# Substitutions in an antibody Fv against a Clostridium SHSP domain-containing protein

The binder covers a surface formed mainly by β-strands of an SHSP domain-containing protein from Clostridium, together with adjoining loops. Aromatic side chains lie along these strands among polar and charged neighbours. All structures and effects described here are computed predictions, not measurements.

Target sequence: MKENLLDLNKLNKNKNPIINIVDKDKFYDIYIFLQDLTKEEILIKYVNNFLVLNLSLKSKENLLYKFKRIFYLKNVDIDRVQNSVHANLVYIKIPKGS

Starting Fv: VH: QVQLVQSGAEVKKPGSSVKVSCKASGYTSESYFIHWVRQAPGQGLEWIGVILSNGVFTAYNQKFKGRATITADKSTSTAYMELSSLRSEDTAVYYCARESLVPDDDSSDYYVWGQGTLVTVSS VL: QIQLTQSPSSLSASVGDRVTITCSASSSVDDVYWYQQKPGKAPKAWIYKVSTLFSGVPSRFSGSGSGTDYTLTISSLQPEDFATYYCQQGDYYPYTFGGGTKVEIK

Folding the sequences together gives this model.
């Protein structure tokens, strides 16, 4: 872990990710717009209907930030969750269980 | 497999506008990116911008901001790029390219380019 | 924006030669694509995520690199590899392309 990891929520609100969630019949789509930051690491956990998202983000100046969000999402099939990164957009596809 | 079909070649006068269309074959309920890239004769590739097919996200190269407008019509699976205030240096082949959000189907359609649309700007 | 500098701008090589094309970024990137473009045709996606070949790309092609320095390598050049190759960074909008490397076969 790099020593200069910063908590994004406390330091730069204009750089906070913007989150859009779409609840579909067979999955949830999560779109996370990182604005001026880029993704370094994505960690996703699912405990008791809570999806826990941890992102490690980097600025153009190579400063590191963390971003954590928790979503109440029922019926998640955690073993089939996918994610992808497209420049400053993170996409998470979250299949529902049957 | 996905194919992108673009509108035909156009000849335009300086100061006018052009709107190029890009229709994706087949139906999908999944969202995808449509990028617009141009290539002037004998030159390299230049990214114009991108739209997410569900409309929640667009981004533009600053060089074209104010002149380029990228839109999408989900009902027809068609994206559009409009470039205004045309100049002779806007003469180029304009490409659309479709990028899937995840490569989890068994197809090789993750990143597909259209055939290109020649736009010629001359008096 | 991130500038990508490709080197060389052109090269001429014999069938069977090992060819290396470099792509240097003005600042650190993680996500590099490569495209092959033949004259009069649209570009084709060739390599994504630095080193992963798109379906149908011959195994003689490889990609590598990290930070600011990336390479495309053709281990044994074939006549059908005549084309211009472009790198592109996918970390920051605007996406930016290298200037291209034209590969000519003798």
């Amino acid at each position: 872990m790099k020593e200069n990891l910063l908590d994004l929520n406390k330091l730069n609100k204009n750089k906070n990710p913007i989150i859009n969630i779409v609840d579909k019949d067979k999955f949830y789509d999560i779109y996370i717009f990182l604005q001026d930051l880029t993704k370094e690491e994505i960690l996703i956990k699912y405990v008791n209907n809570f999806l826990v998202l941890n992102l490690s983000l980097k600025s153009k100046e190579n400063l590191l930030y963390k971003f954590k969000r928790i979503f109440y999402l029922k019926n998640v099939d955690i073993d089939r969750v996918q994610n992808s990164v497209h420049a400053n957009l993170v996409y998470i596809k979250i299949p529902k269980g049957s | 497999q996905v194919q992108l079909v673009q509108s035909g070649a156009e000849v335009k006068k300086p100061g006018s506008s052009v709107k190029v269309s890009c229709k994706a074959s087949g139906y999908t309920s999944e969202s995808y990116f449509i990028h617009w890239v141009r290539q002037a004769p004998g030159q390299g590739l230049e990214w114009i911008g991108v739209i997410l097919s569900n409309g929640v996200f667009t981004a533009y190269n600053q060089k074209f901001k104010g002149r380029a407008t990228i839109t999408a019509d989900k009902s027809t699976s068609t994206a559009y790029m409009e470039l205004s205030s045309l100049r002779s240096e806007d003469t180029a082949v304009y490409y659309c390219a479709r990028e899937s959000l995840v490569p989890d189907d068994d197809s090789s359609d993750y990143y597909v380019w259209g055939q290109g649309t020649l736009v010629t700007v001359s008096s | 924006q991130i500038q990508l500098t490709q080197s060389p701008s052109s090269l001429s090589a014999s069938v069977g030669d090992r060819v290396t094309i470099t792509c240097s970024a003005s600042s650190s990137v993680d996500d590099v694509y490569w495209y092959q473009q033949k004259p009069g045709k649209a570009p084709k996606a060739w390599i994504y995520k630095v080193s992963t070949l798109f379906s149908g790309v011959p195994s003689r092609f490889s990609g590598s690199g990290s930070g600011t320095d990336y390479t495309l390598t053709i281990s044994s050049l074939q006549p059908e590899d005549f084309a211009t190759y472009y790198c592109q960074q996918g970390d920051y909008y605007p996406y930016t392309f290298g200037g291209g490397t034209k590969v000519e076969i003798k």

Binder residues carry H: for the heavy chain or L: for the light chain, and target residues have no prefix. Numbering is sequential along each chain, not by an antibody scheme. Each round places one substitution in the baseline, the best design so far.

## Round 1: L:Tyr93 to Pro

L:Tyr93, in CDR-L3, rests against the target loop residues Ala87 and Asn88. One would expect the proline variant to bind far more weakly than the baseline, so tyrosine stays. The variant cannot be placed reliably on the target. Proline removes the aromatic ring and restricts the backbone, and either change could spoil the fit.

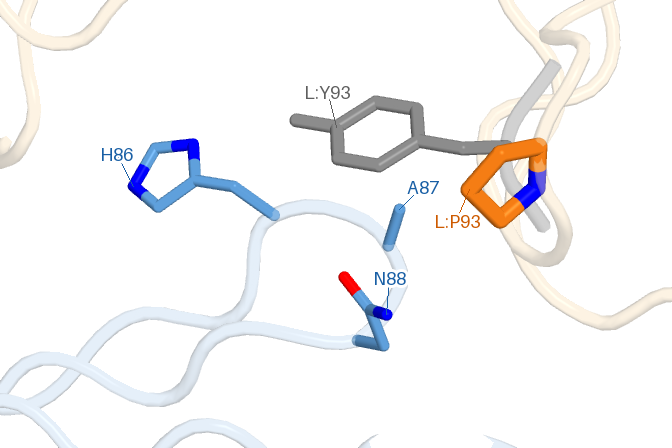
L:Tyr93 to Pro is laid onto the earlier design's pose near His86, Ala87 and Asn88, with the old side chain gray, the new one orange and target residues blue. Throughout, dashed lines are the polar contacts of just the one model drawn; the text counts only contacts that most of the models share.

## Round 2: H:Glu30 to Arg

H:Glu30, in CDR-H1, forms a salt bridge with Lys93. Owing to the arginine, the complex is predicted to weaken, and the substitution is dropped. No dependable pose emerges, but the charge reversal probably turns attraction to Lys93 into repulsion.

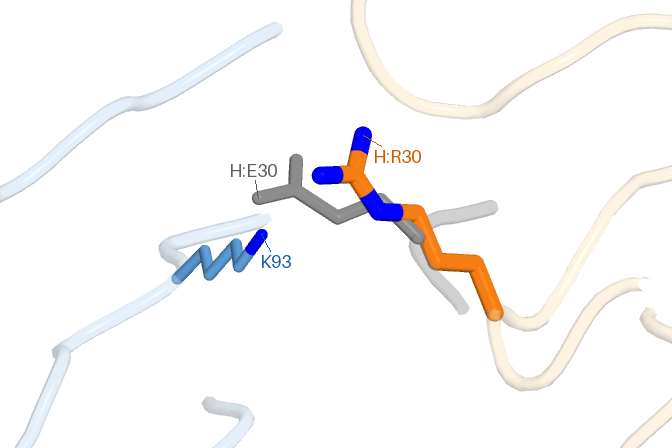
H:Glu30 to Arg is shown beside Lys93.

## Round 3: L:Tyr93 to Asp

Aspartate replaces the ring that lies against Ala87 and Asn88. Against the target, this form is predicted to perform far worse than the baseline and is set aside. Its contacts are uncertain. A short, charged side chain presumably covers the loop poorly and is costly to withdraw from water.

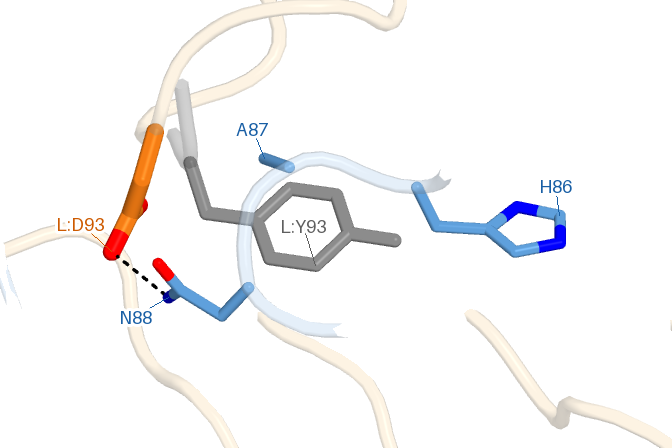
L:Tyr93 to Asp is shown with His86, Ala87 and Asn88.

## Round 4: L:Tyr93 to His

Histidine takes the place of the same tyrosine beside Ala87 and Asn88. Under this variant, the modelled interaction is essentially unaffected, and the baseline stands. Histidine keeps the Ala87 contact and hydrogen-bonds to Asn88, while the backbone hydrogen bond between L:Gly90 and Ala87 disappears. Taken with proline and aspartate, this suggests that a flat ring is what the position needs.

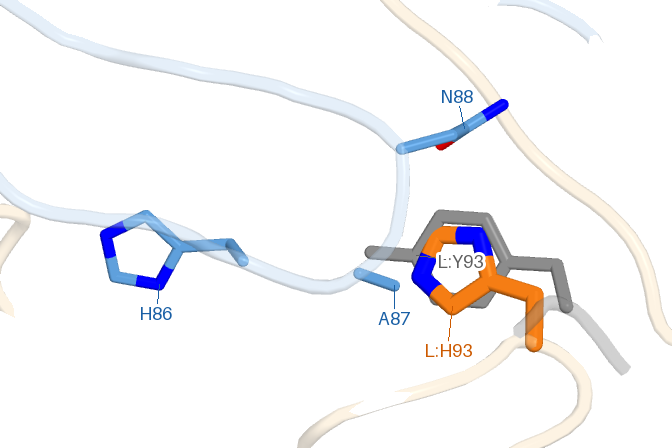
L:Tyr93 to His is shown with His86, Ala87 and Asn88.

## Round 5: H:Leu101 to His

H:Leu101, in CDR-H3, hydrogen-bonds through its backbone to Ser84 and His86 and leans on Tyr91. Histidine, when placed in the baseline, shifts predicted binding very unfavorably, so leucine remains. The variant has no reliable placement. A rigid, polar ring may fit poorly against Tyr91 and pull the backbone out of hydrogen-bonding position.

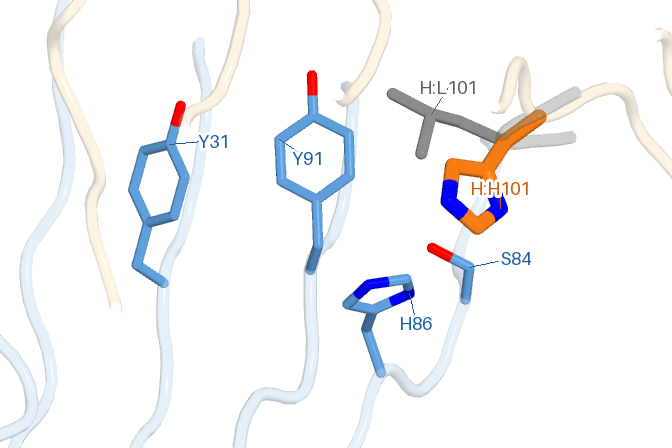
H:Leu101 to His is shown among Tyr31, Ser84, His86 and Tyr91.

## Round 6: H:Phe33 to Leu

H:Phe33, in CDR-H1, contacts His86 and Leu89. One would expect the leucine variant to bind more tightly, and it becomes the baseline. Leucine touches the same residues, so the contacts alone do not explain the gain. A smaller, more flexible hydrophobic side chain may settle against them with less strain.

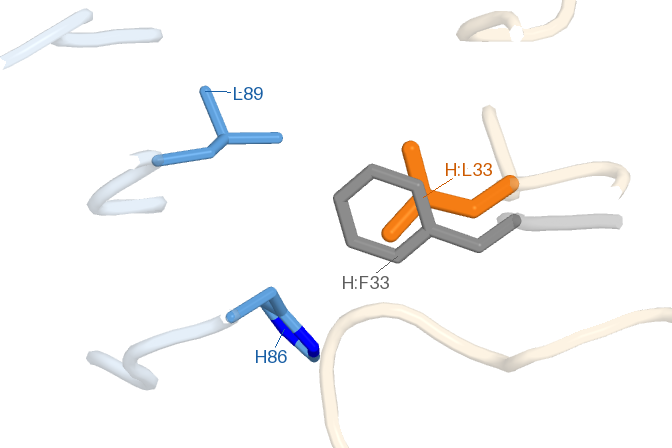
H:Phe33 to Leu is shown against His86 and Leu89.

## Round 7: L:Asp91 to Pro

L:Asp91, in CDR-L3, only grazes Ala87 and Asn88. With proline, the modelled complex weakens, and the substitution is not kept. A backbone hydrogen bond forms with Ala87, but H:Leu33 loses Leu89 and L:Tyr93 loses Asn88. Proline may reshape the loop at a cost in packing that the new bond does not repay.

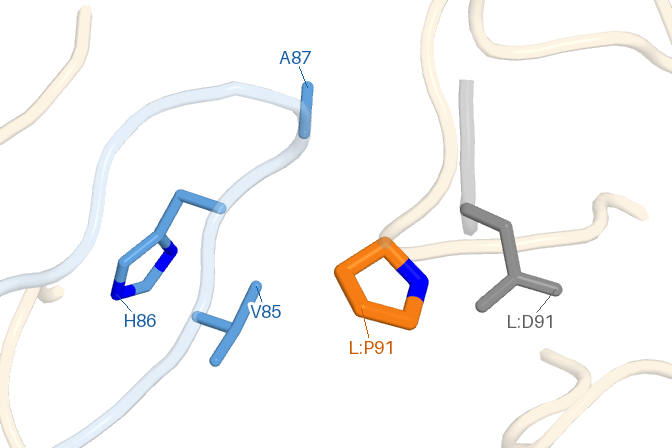
L:Asp91 to Pro is shown near Val85, His86 and Ala87.

## Round 8: H:Phe57 to Tyr

H:Phe57, in CDR-H2, lies against the target's Phe33 and Leu89. The tyrosine form is predicted to perform on a par with the baseline, which is retained. The ring keeps both contacts and adds a hydrogen bond to Asn88, while L:Tyr93 loses its contact with that residue. The gain and loss may cancel.

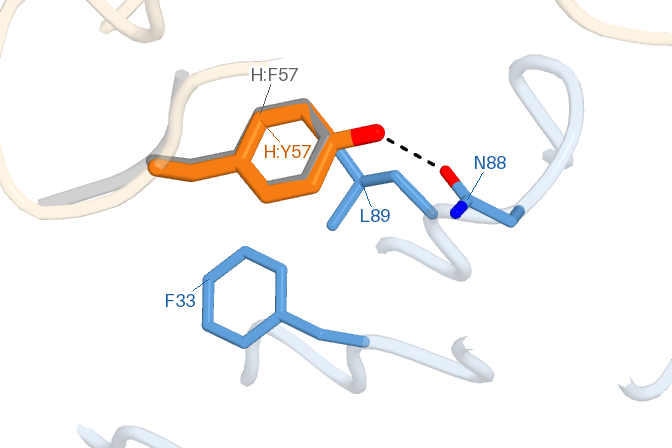
H:Phe57 to Tyr is shown with the target's Phe33, Asn88 and Leu89.

## Round 9: H:Ser31 to Arg

H:Ser31, in CDR-H1, hydrogen-bonds to the target's Tyr31. Under the arginine variant, the computed interaction is about the same, so serine stays. Arginine forms a salt bridge with Asp29 and a hydrogen bond to Tyr91. H:Leu101 gains contact with Tyr31, and L:Tyr93 trades packing against Asn88 for hydrogen bonds to His86 and Asn88. However, H:Glu30 loses its salt bridge to Lys93 and H:Ser29 its backbone bond to Lys24, so one polar network appears to replace another of similar worth.

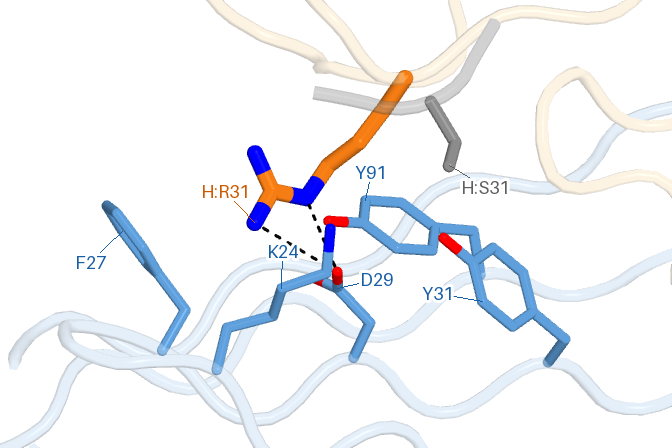
H:Ser31 to Arg is shown among Lys24, Phe27, Asp29, Tyr31 and Tyr91.

## Round 10: L:Asp91 to Lys

Lysine replaces the aspartate that brushes Ala87 and Asn88. Placed in the baseline, it shifts predicted binding favorably and is carried forward. It lies against Thr38 and hydrogen-bonds to that residue's backbone. Elsewhere, L:Tyr92 reaches Lys60, H:Glu30 meets Phe27, and H:Ser31 bonds to Lys24. The long side chain probably spans a gap that aspartate cannot, without constraining the loop as proline would.

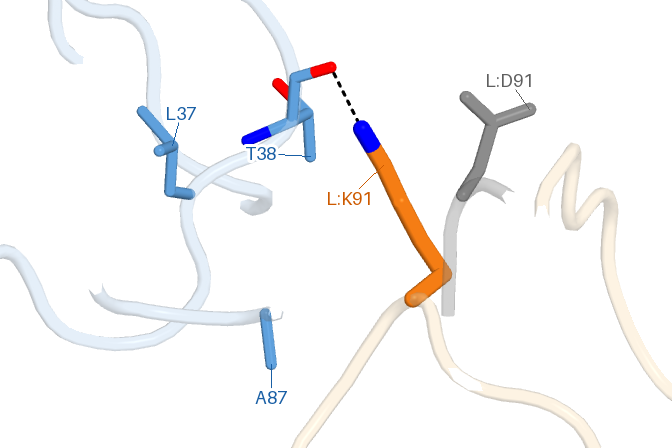
L:Asp91 to Lys is shown near Leu37, Thr38 and Ala87.

## Round 11: H:Ser31 to Phe

H:Ser31 now hydrogen-bonds to both Lys24 and Tyr31. One would expect the phenylalanine variant to bind more weakly than the baseline, and it is discarded. The ring touches both residues but bonds to neither. H:Leu101 and L:Tyr95 gain contacts with Tyr31 and Ala87, respectively, while L:Tyr92 loses Lys60. Since the large arginine is tolerated in round 9, lost hydrogen bonding is a likelier cause than size alone.

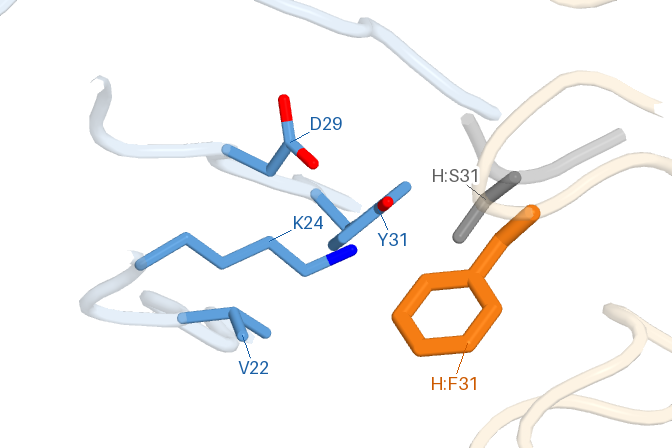
H:Ser31 to Phe is shown with Val22, Lys24, Asp29 and Tyr31.

## Round 12: H:Gly55 to Met

H:Gly55, in CDR-H2, makes only glancing contact with Asn4. With methionine, the complex is predicted to hold much as before, and the baseline is unchanged. Methionine merely skims Asn4 and Leu5, probably too peripherally to matter. H:Asn54 and H:Val56 gain contacts with Tyr31, and H:Lys65 forms a salt bridge with Asp7, but these additions bring no evident benefit.

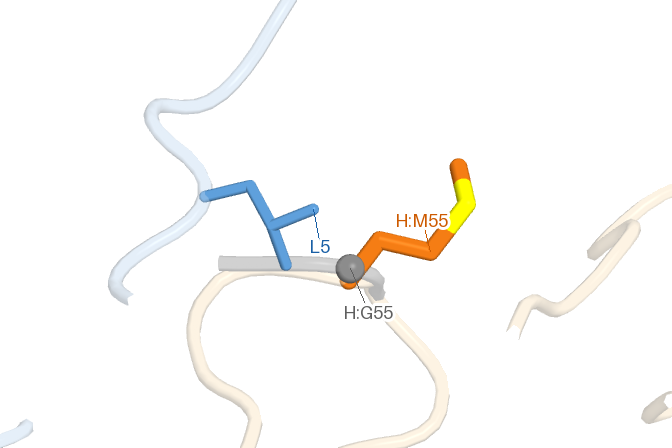
H:Gly55 to Met is shown beside Leu5.

## Round 13: H:Phe57 to Tyr

In the baseline containing L:Lys91, H:Phe57 contacts the target's Leu8 and Phe33. Here the tyrosine form is predicted to perform better, and it becomes the baseline. Tyrosine rests on Phe33 alone, with no hydrogen bond, so its contacts do not account for the improvement. The contrast with round 8 suggests that its effect depends on L:Lys91, the only sequence difference between the two backgrounds.

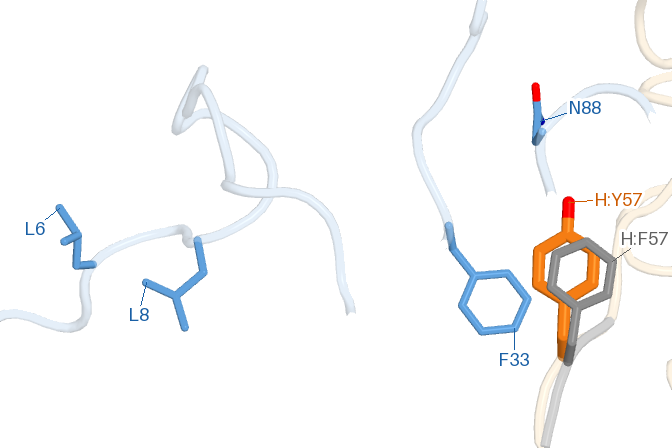
H:Phe57 to Tyr is shown with the target's Leu6, Leu8, Phe33 and Asn88.

## Round 14: H:Val102 to Ile

H:Val102, in CDR-H3, sits against Gln82 and Tyr91. Under the isoleucine variant, the predicted interaction is largely unaffected, and valine is kept. Isoleucine preserves both contacts and extends to Lys93. Either β-branched side chain seems to supply the useful packing.

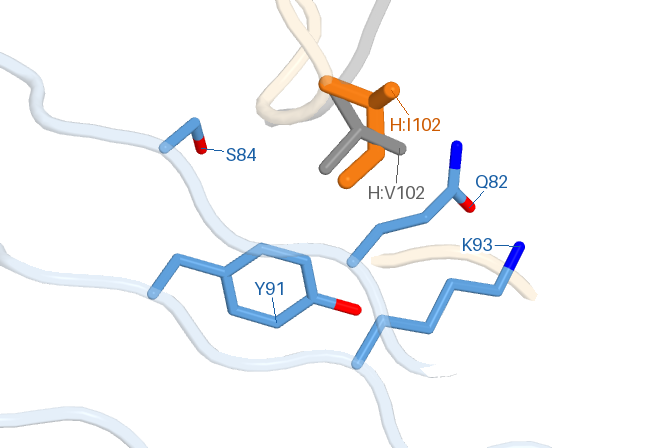
H:Val102 to Ile is shown among Gln82, Ser84, Tyr91 and Lys93.

## Round 15: L:Tyr92 to Asn

L:Tyr92, in CDR-L3, lies against Thr38 and Lys60. Asparagine, when placed in the baseline, shifts computed binding unfavorably and is not adopted. It loses both contacts and scarcely reaches Leu37 and Ala87, although H:Tyr57 picks up Leu8. The small amide probably cannot cover the surface that the ring does.

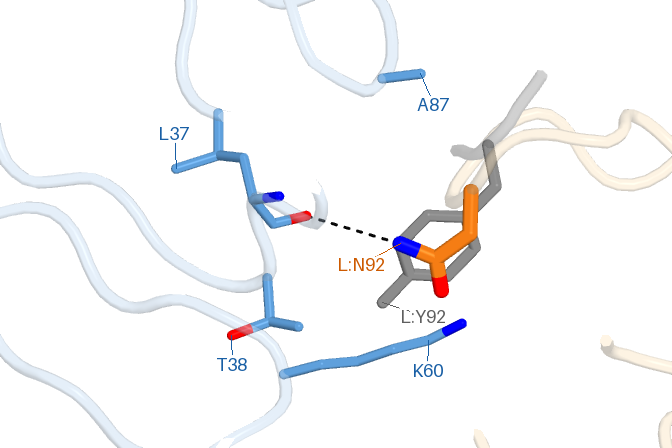
L:Tyr92 to Asn is shown with Leu37, Thr38, Lys60 and Ala87.

## The design with H:Phe33 to Leu, H:Phe57 to Tyr and L:Asp91 to Lys

The best design carries these three substitutions. It is predicted to bind far better than the starting Fv, with moderate confidence in the modelled interface.

Final Fv: VH: QVQLVQSGAEVKKPGSSVKVSCKASGYTSESYLIHWVRQAPGQGLEWIGVILSNGVYTAYNQKFKGRATITADKSTSTAYMELSSLRSEDTAVYYCARESLVPDDDSSDYYVWGQGTLVTVSS VL: QIQLTQSPSSLSASVGDRVTITCSASSSVDDVYWYQQKPGKAPKAWIYKVSTLFSGVPSRFSGSGSGTDYTLTISSLQPEDFATYYCQQGKYYPYTFGGGTKVEIK

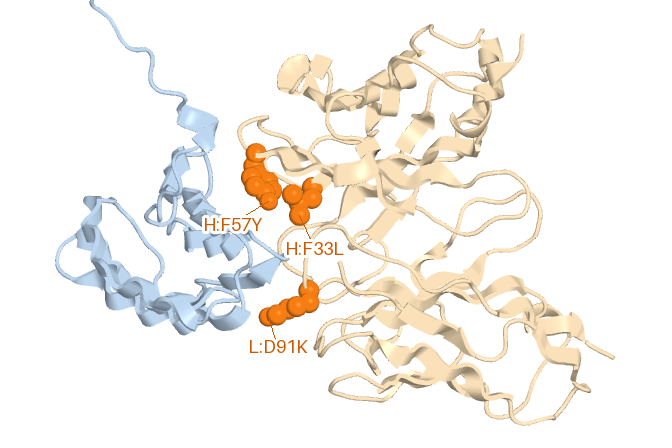
The whole final complex is shown with the target pale blue, the binder pale orange and the side chains that differ from the start as orange spheres.

## What the target wants from a binder

Along the strands, the predictions favor aliphatic side chains around His86 and Tyr91: leucine at H:33, leucine at H:101 with its backbone bonded to Ser84 and His86, and valine or isoleucine at H:102. Against the target's Phe33 they favor tyrosine at H:57, though it surpasses phenylalanine only with L:Lys91 present. H:Leu52 on Tyr31 and H:Glu99 on His86 also belong to the modelled interface but are not varied.

Near Lys93, Lys24 and Tyr31, the preference is polar, with glutamate at H:30 and a hydrogen-bonding residue such as serine or arginine at H:31. In CDR-L3, the predictions favor lysine at L:91 reaching the Thr38 backbone, tyrosine at L:92 across Thr38 and Lys60, and tyrosine or histidine at L:93 against Ala87.

They disfavor proline at L:91 or L:93, short polar replacements for the CDR-L3 rings at L:92 and L:93, charge reversal at H:30, phenylalanine at H:31 and histidine at H:101. Added contacts alone are a poor guide to predicted binding, so each substitution is best judged in the background that will carry it.